# Designing a nanobody against a HicB-like antitoxin

The target is a *Pseudomonas* HicB-like antitoxin domain-containing protein.

Target sequence: MHYPIIIEWGDERTAPGIEIPDIPGAVTAGATFEEAYDAAIEIVQTLLQKIRAEGLQIPLPTSVNKHRDNPEFAGRGWGMLKI

Starting nanobody, numbered sequentially along the chain: QVQLVESGGGSVQAGGSLRLSCAASGSTLSNYVMAWFRQAPGKGREGVAVILPNGKTFDAVKGRFTISQDNAKNTLYLQMNSLKPEDTAMYYCAAIDKDTTTGVHLLPGGFDYWGQGTQVTVSS

This is the structural model for those sequences.
Amino acid sequence: MHYPIIIEWGDERTAPGIEIPDIPGAVTAGATFEEAYDAAIEIVQTLLQKIRAEGLQIPLPTSVNKHRDNPEFAGRGWGMLKI
Amino acid sequence: QVQLVESGGGSVQAGGSLRLSCAASGSTLSNYVMAWFRQAPGKGREGVAVILPNGKTFDAVKGRFTISQDNAKNTLYLQMNSLKPEDTAMYYCAAIDKDTTTGVHLLPGGFDYWGQGTQVTVSS
């Protein structure tokens, strides 16, 4: 499955981070982008396993274009997280 | 074990500002990754901001909230600007031990220590 991700690159004051709009609460940060990305993979896999173990339906990925049309995400950088 | 107590909550009109404080005791904040969470009525607890060991911050509210800490006072802060009714929630500070983990997530299950919360109410 491929989840669209919002990429924050960070700067001198702010950390790089990743948000996953289709999975509520799935937000990570790290000292580097690679650390934030690795944390995003790990926590998404953990959340999906827990949701399935509880017999609940997992949040399905939607297209990145659907999220880019949302004004709250205007001007954001996008990528994909393969699970 | 670190103990956390939030303060500074209250009622404010939309567009206003508040500064929340989180006083720590029993250990120093420099031993922890510190974060703010919030919980609106009937909703789950969600991450708002985190300060990493390198001093850099991540803000899930997109430039309206600023997390900072004062290690000399052993206090974590959340400066909240341009408040909206949607920001109405109980606000919690939270901590997890600094260890060898490299990335952090803003899920409540990743944090071990919690304050009792302080209420923020934003009226239209």
């Amino acid at each position: 499955m491929h989840y669209p991700i919002i990429i924050e690159w960070g700067d001198e004051r702010t950390a790089p981070g990743i948000e996953i709009p289709d999975i509520p609460g799935a937000v990570t940060a790290g000292a580097t982008f690679e650390e934030a990305y690795d944390a995003a993979i790990e926590i998404v896999q953990t959340l999906l396993q827990k949701i399935r173990a509880e017999g609940l339906q997992i949040p399905l990925p939607t297209s990145v274009n659907k999220h880019r049309d949302n004004p709250e995400f205007a001007g954001r950088g996008w990528g994909m997280l393969k699970i | 074990q670190v103990q956390l107590v939030e303060s500074g909550g209250g009622s404010v009109q939309a567009g206003g500002s508040l500064r929340l404080s989180c006083a720590a005791s029993g250990s120093t904040l420099s031993n922890y990754v510190m974060a703010w969470f919030r919980q609106a009525p009937g909703k789950g607890r969600e991450g708002v901001a985190v300060i990493l060991p390198n001093g850099k911050t991540f803000d899930a509210v997109k430039g309206r909230f600023t997390i900072s800490q004062d290690n000399a006072k052993n206090t974590l802060y959340l400066q909240m600007n341009s408040l909206k009714p949607e920001d109405t929630a109980m606000y919690y500070c939270a901590a997890i031990d600094k260890d060898t983990t490299t990335g952090v997530h803003l899920l409540p299950g990743g944090f071990d220590y919690w304050g009792q919360g302080t209420q923020v109410t934003v009226s239209s």

All structures and outcomes here are computed, and none has been tested experimentally.

## Step 1: Leu52Val, Gly103Ala, Val104Leu

Should these replacements weaken binding relative to the starting design? No, predicted binding is about the same, so the starting design stays. In CDR2, Val52 keeps leucine's contacts with target Ala15 and Gly30 and adds Ala29. In CDR3, Ala103 only grazes the target, while Leu104 retains the backbone hydrogen bond to target Ala29 and adds contact with Gly30.

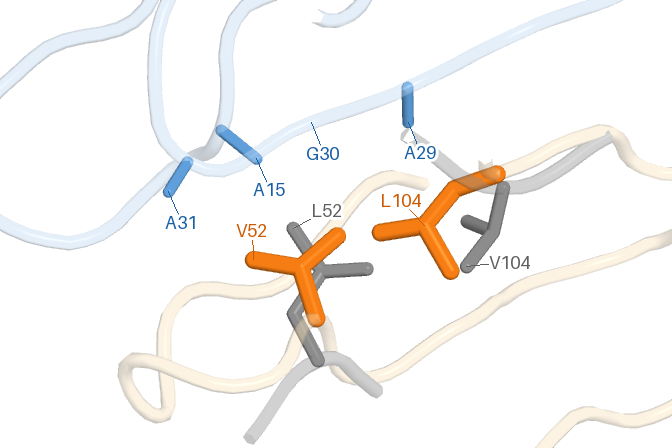
Val104Leu and Leu52Val beside target Ala15, Ala29 and Gly30, with old side chains gray, new ones orange and target residues blue. Dashes in these pictures mark polar contacts in a single prediction; the text goes by what most predictions agree on, which may be fewer bonds.

## Step 2: Thr102Lys, His105Pro

What is the net effect of this CDR3 pair? A predicted gain, making this the best design so far. Thr102 merely brushed target Glu35, whereas positively charged Lys102 forms a salt bridge with Glu42. Pro105 packs against the target's helical Ile43, as histidine did, and may stiffen the loop. Either replacement could be responsible.

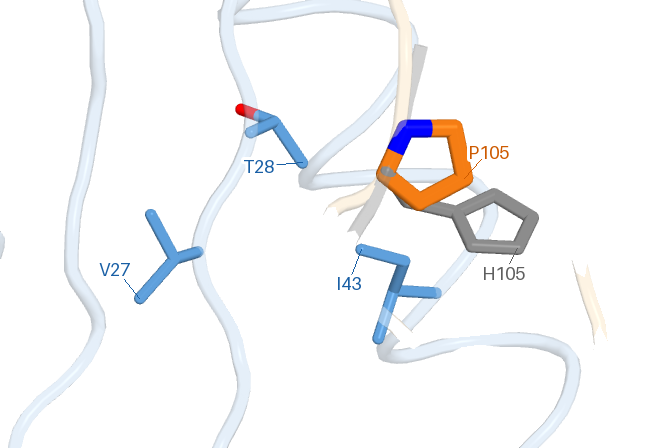
His105Pro with target Val27, Thr28 and Ile43.

## Step 3: Pro105Phe, Leu106Ile, Gly110Ser

Is this variant likely to gain or lose affinity? It is predicted to lose, and is dropped. Phe105 spreads from target Ile43 onto Thr28, Ala39 and Glu42, but the binder's Lys102 loses its salt bridge. Ile106 preserves the backbone bond and packing with target Val27, and Ser110 makes no lasting contact. Touching more surface is no guarantee of improvement.

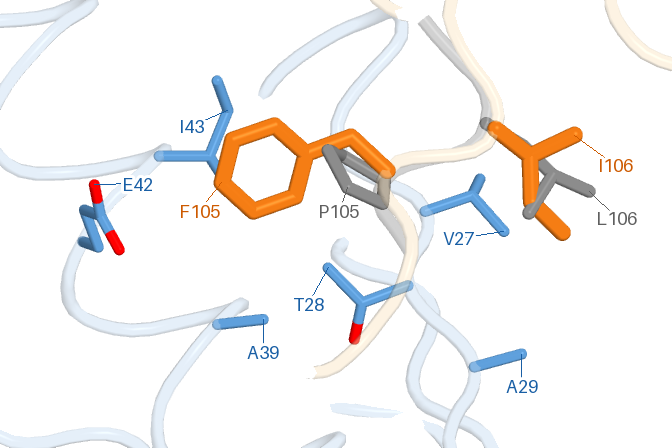
Pro105Phe and Leu106Ile near target Val27, Thr28, Glu42 and Ile43.

## Step 4: Leu107Tyr, Gly110Ser

Should this pair bind worse than the best design so far? No, it is expected to bind better, and both replacements carry forward. Leu107 lay against target Gly25 and Ile43; Tyr107 rests on Ile43 and Leu47, a hydrophobic helix face suited to a ring. Ser110 makes no lasting contact, so tyrosine is the likelier cause. The binder's Lys102 salt bridge disappears again, suggesting it is dispensable.

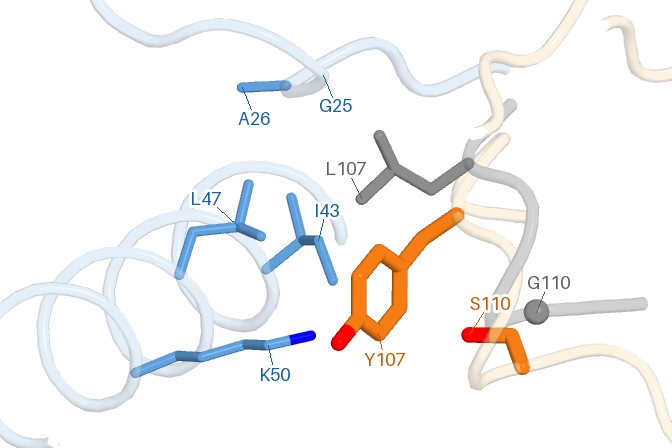
Leu107Tyr and Gly110Ser with target Gly25, Ile43, Leu47 and Lys50.

## Step 5: Asn54Leu, Thr57Tyr, Val104Tyr

What is the net effect on binding here? A large predicted loss, so the variant is discarded. The binder shifts: Tyr57 loses threonine's backbone bonds to target Arg13 and Ala15, and Leu52 leaves its patch. Leu54 now meets target Glu8 and Arg76, and Tyr104 packs on Ala29 and Gly30. These contacts and a new salt bridge from binder Lys56 to target Glu19 apparently cannot compensate.

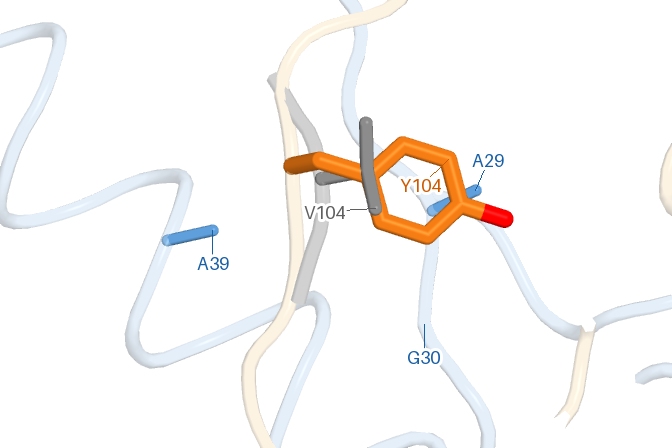
Val104Tyr beside target Ala29, Gly30 and Ala39.

## Step 6: Leu52Tyr, Thr101Val

Is affinity likely to rise or fall with this pair? It is predicted to fall sharply, and neither is kept. Tyr52 retains leucine's packing on target Ala15, Ala29 and Gly30 and adds hydrogen bonds to the backbone of the latter two. Val101 loses only a faint contact with target Glu35. The contacts do not explain the loss.

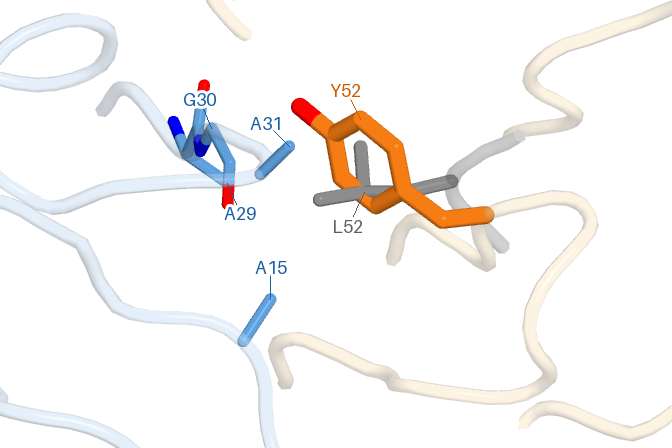
Leu52Tyr among target Ala15, Ala29, Gly30 and Ala31.

## Step 7: Val50Leu, Asn54Asp, Gly103Leu

Should this trio weaken binding? Yes, greatly in the prediction, and it is rejected. No reliable bound arrangement emerges. All three original residues only skimmed the target, Gly103 near Ala29, Gly30, Glu35 and Ala39. Leucine may be too large there, although alanine was tolerated in step 1; the other replacements could also contribute.

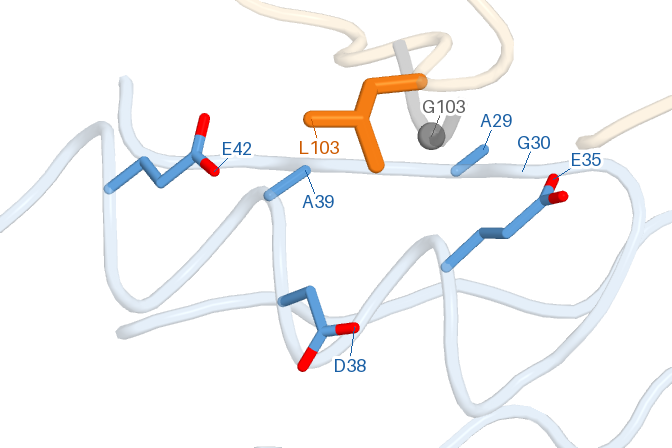
Gly103Leu near target Ala29, Gly30, Glu35 and Ala39.

## Step 8: Leu29Ile, Phe58Tyr, Asp97Gln

What do these replacements do overall? They improve predicted binding, giving a new best design so far. In CDR2, Tyr58 keeps phenylalanine's contacts with target Glu8, Pro16, Gly17, Val27 and Ala29 and adds Ala15. Binder Asn54 also settles against target Ala31. Positions 29 and 97 make no lasting contact before or after, so tyrosine is the plausible contributor, though indirect effects remain possible.

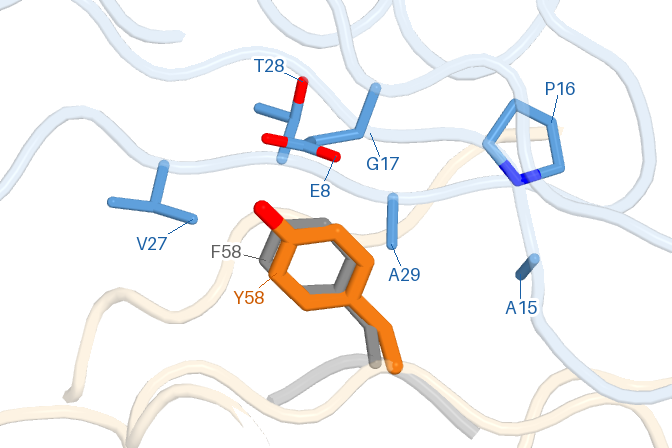
Phe58Tyr with target Glu8, Ala15, Pro16, Gly17, Val27 and Ala29.

## Step 9: Tyr58Phe, Pro105Gln, Tyr107Leu

Is this variant likely to gain or lose affinity? Neither: predicted affinity holds, and the best design so far stays. Phe58 gives up target Ala15, while Leu107 loses tyrosine's packing on Leu47 and the hydrogen bond it now makes to Lys50. Gln105 adds hydrogen bonds to target Glu42 and the Ala39 backbone, which may offset those losses.

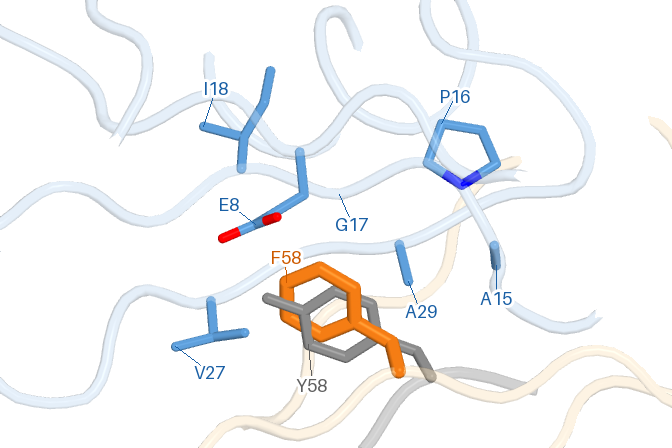
Tyr58Phe beside target Glu8, Ala15, Pro16 and Val27.

## Step 10: Tyr58Phe, Thr101Ser, Lys102Pro

Should this combination bind worse? Yes, it is predicted to, and is set aside. Phe58 loses target Ala15 and Pro16. Ser101 drops a faint contact with target Glu35, while Pro102 packs on that residue, which lysine only brushed. Reduced ring packing may matter, but so may proline's constraint on CDR3.

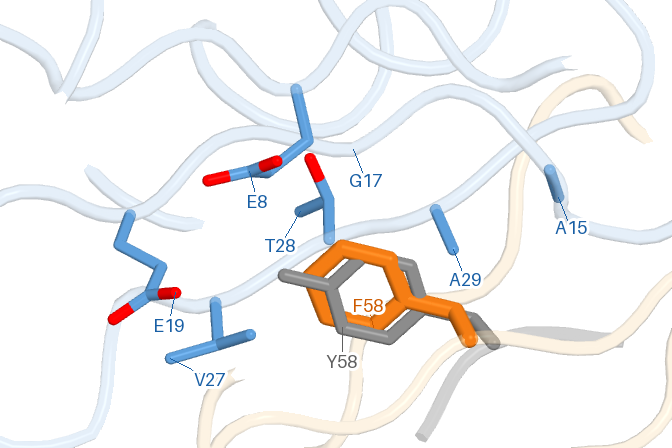
Tyr58Phe with target Glu8, Ala15, Gly17, Val27 and Ala29.

## Step 11: Thr57Leu, Tyr58Asn, Ser110Ala

What is the net effect of this set? A large predicted loss, with no dependable docking, so it is dropped. Thr57 had paired with the backbone of target Arg13 and Ala15, while Ser110 only grazed Ile43. Small, polar Asn58 probably cannot cover the broad patch that tyrosine occupied, though its effect is not isolated.

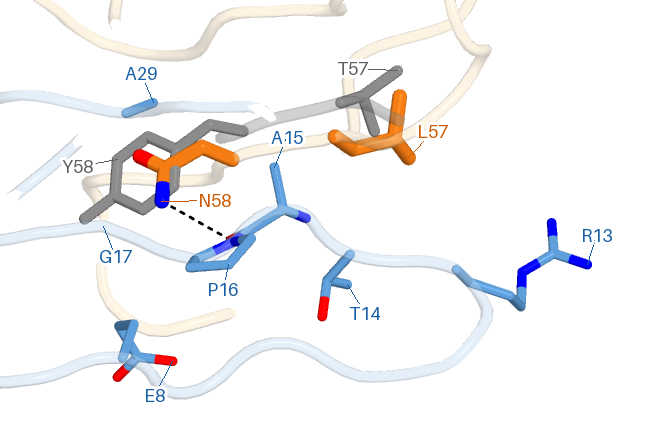
Tyr58Asn and Thr57Leu near target Glu8, Arg13, Ala15 and Ala29.

## Step 12: Lys56Ile, Thr57Asn, Leu106Glu

Is affinity likely to rise or fall here? The prediction is a steep fall, and the variant is discarded. The complex cannot be modelled confidently. Lys56 had stretched along target Glu12 to Ala15 and hydrogen-bonded to the Asp11 backbone, which isoleucine's side chain cannot do. Asn57 alters the neighboring anchor, and Glu106 puts charge where leucine packed on hydrophobic target Val27. Any could be damaging.

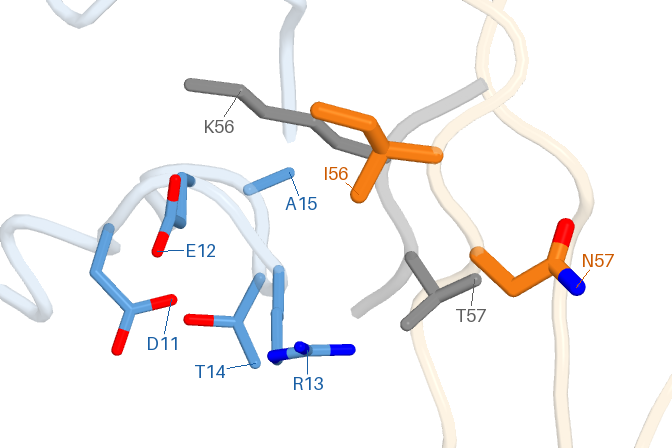
Lys56Ile and Thr57Asn along the target loop from Asp11 to Ala15.

## Step 13: Tyr58Phe, Tyr107Phe

Should removing both hydroxyl groups weaken binding? Yes, predicted binding is worse, so the tyrosines stay. Phe58 loses target Ala15. Phe107 still packs on target Ile43 and Leu47 but cannot hydrogen-bond to Lys50. At least one hydroxyl therefore appears useful.

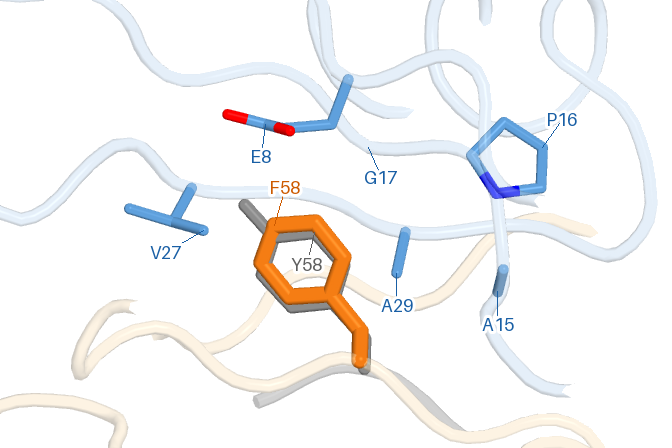
Tyr58Phe among target Glu8, Ala15, Pro16, Gly17 and Val27.

## Step 14: Tyr58Ile, Val104Tyr

What does this pair do overall? It causes a large predicted loss and is rejected. No trustworthy placement is found. Ile58 is hydrophobic but lacks tyrosine's broad, flat surface. Tyr104, also present in step 5, adds bulk where valine's backbone bonded to target Ala29. Either could be responsible.

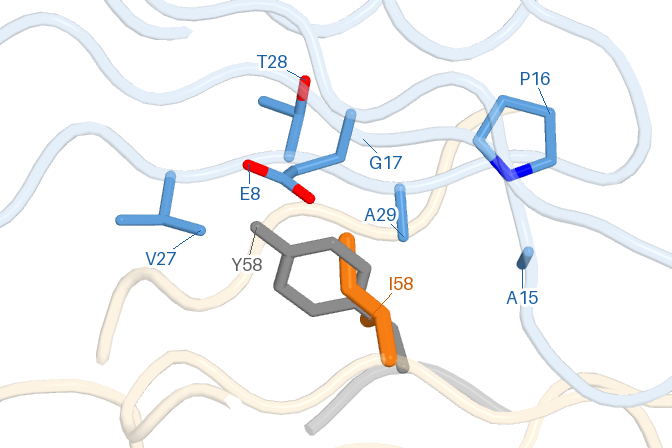
Tyr58Ile with target Glu8, Ala15, Pro16, Val27 and Ala29.

## Step 15: Thr57Ser, Tyr58Asp, Pro105Val

Is this variant likely to gain or lose affinity? It is predicted to lose heavily, and is not kept. Ser57 preserves the backbone bonds to target Arg13 and Ala15, and Val105 adds Thr28 and Ala39 to proline's Ile43 contact. Asp58, however, only skims the patch tyrosine covered and brings negative charge near target Glu8, making it the likeliest cause.

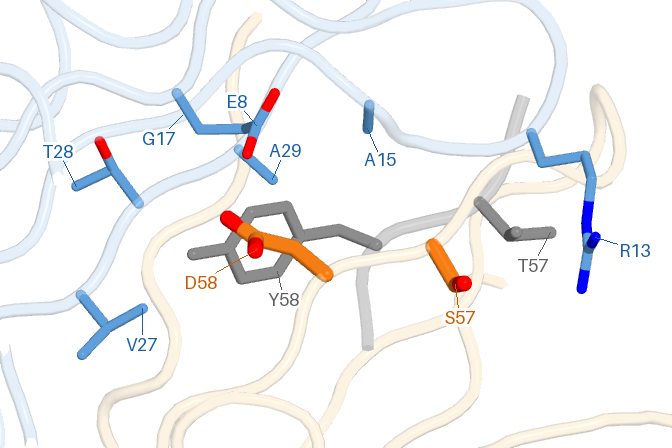
Tyr58Asp and Thr57Ser near target Glu8, Arg13, Ala15 and Val27.

## Step 16: Pro105Val, Ser110Phe

Should this pair bind worse than the best design so far? Yes, by prediction, so it is dropped. Val105 again extends onto target Thr28 and Ala39. Phe110 packs on target Glu42, Ile43 and Thr46, where serine only grazed Ile43. These added contacts leave the loss unexplained.

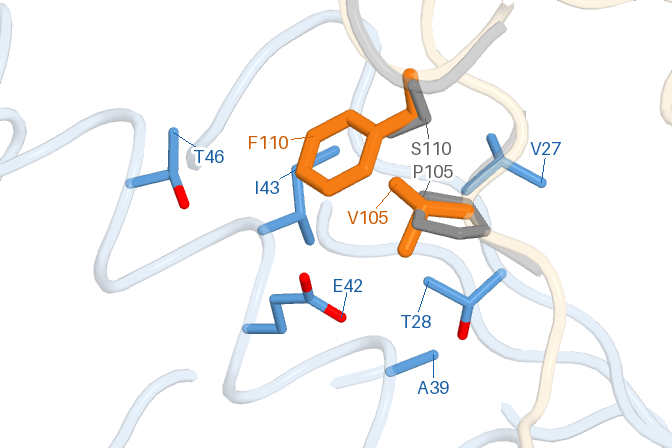
Pro105Val and Ser110Phe with target Thr28, Ala39, Glu42, Ile43 and Thr46.

## What the target wants from a binder

The best design overall comes from step 8 and carries Leu29Ile, Phe58Tyr, Asp97Gln, Thr102Lys, His105Pro, Leu107Tyr and Gly110Ser. It is predicted to bind far better than the starting design, with a confidently modelled interface.

Final sequence: QVQLVESGGGSVQAGGSLRLSCAASGSTISNYVMAWFRQAPGKGREGVAVILPNGKTYDAVKGRFTISQDNAKNTLYLQMNSLKPEDTAMYYCAAIQKDTTKGVPLYPGSFDYWGQGTQVTVSS

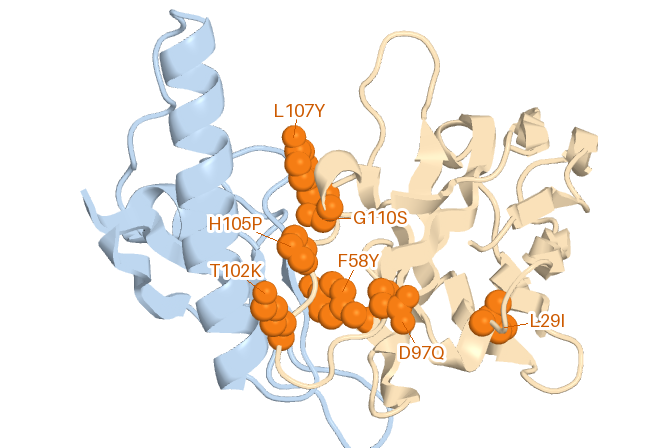
The whole final complex, with the target pale blue, the binder pale orange and side chains that differ from the start as orange spheres.

The predictions favor a binder anchored by backbone hydrogen bonds: Thr57 to target Arg13 and Ala15, Val104 to target Ala29, and Leu106 to target Val27. Around these, they favor long, polar Lys56 along the target's Asp11 to Ala15 loop, modest aliphatic side chains at binder positions 52, 104 and 106, and little bulk at 103.

They also favor an aromatic ring at binder position 58, preferably tyrosine, across the target's strands. Tyrosine suits position 107 too, covering target Ile43 and Leu47 while hydrogen-bonding to Lys50. Proline fits at 105 against target Ile43, with glutamine a possible alternative.

The predictions disfavor combinations that remove the ring at 58 or place large side chains at 52, 57, 103, 104 or 110. Because replacements always came in groups, these preferences are inferences, and extra contacts alone are a poor guide.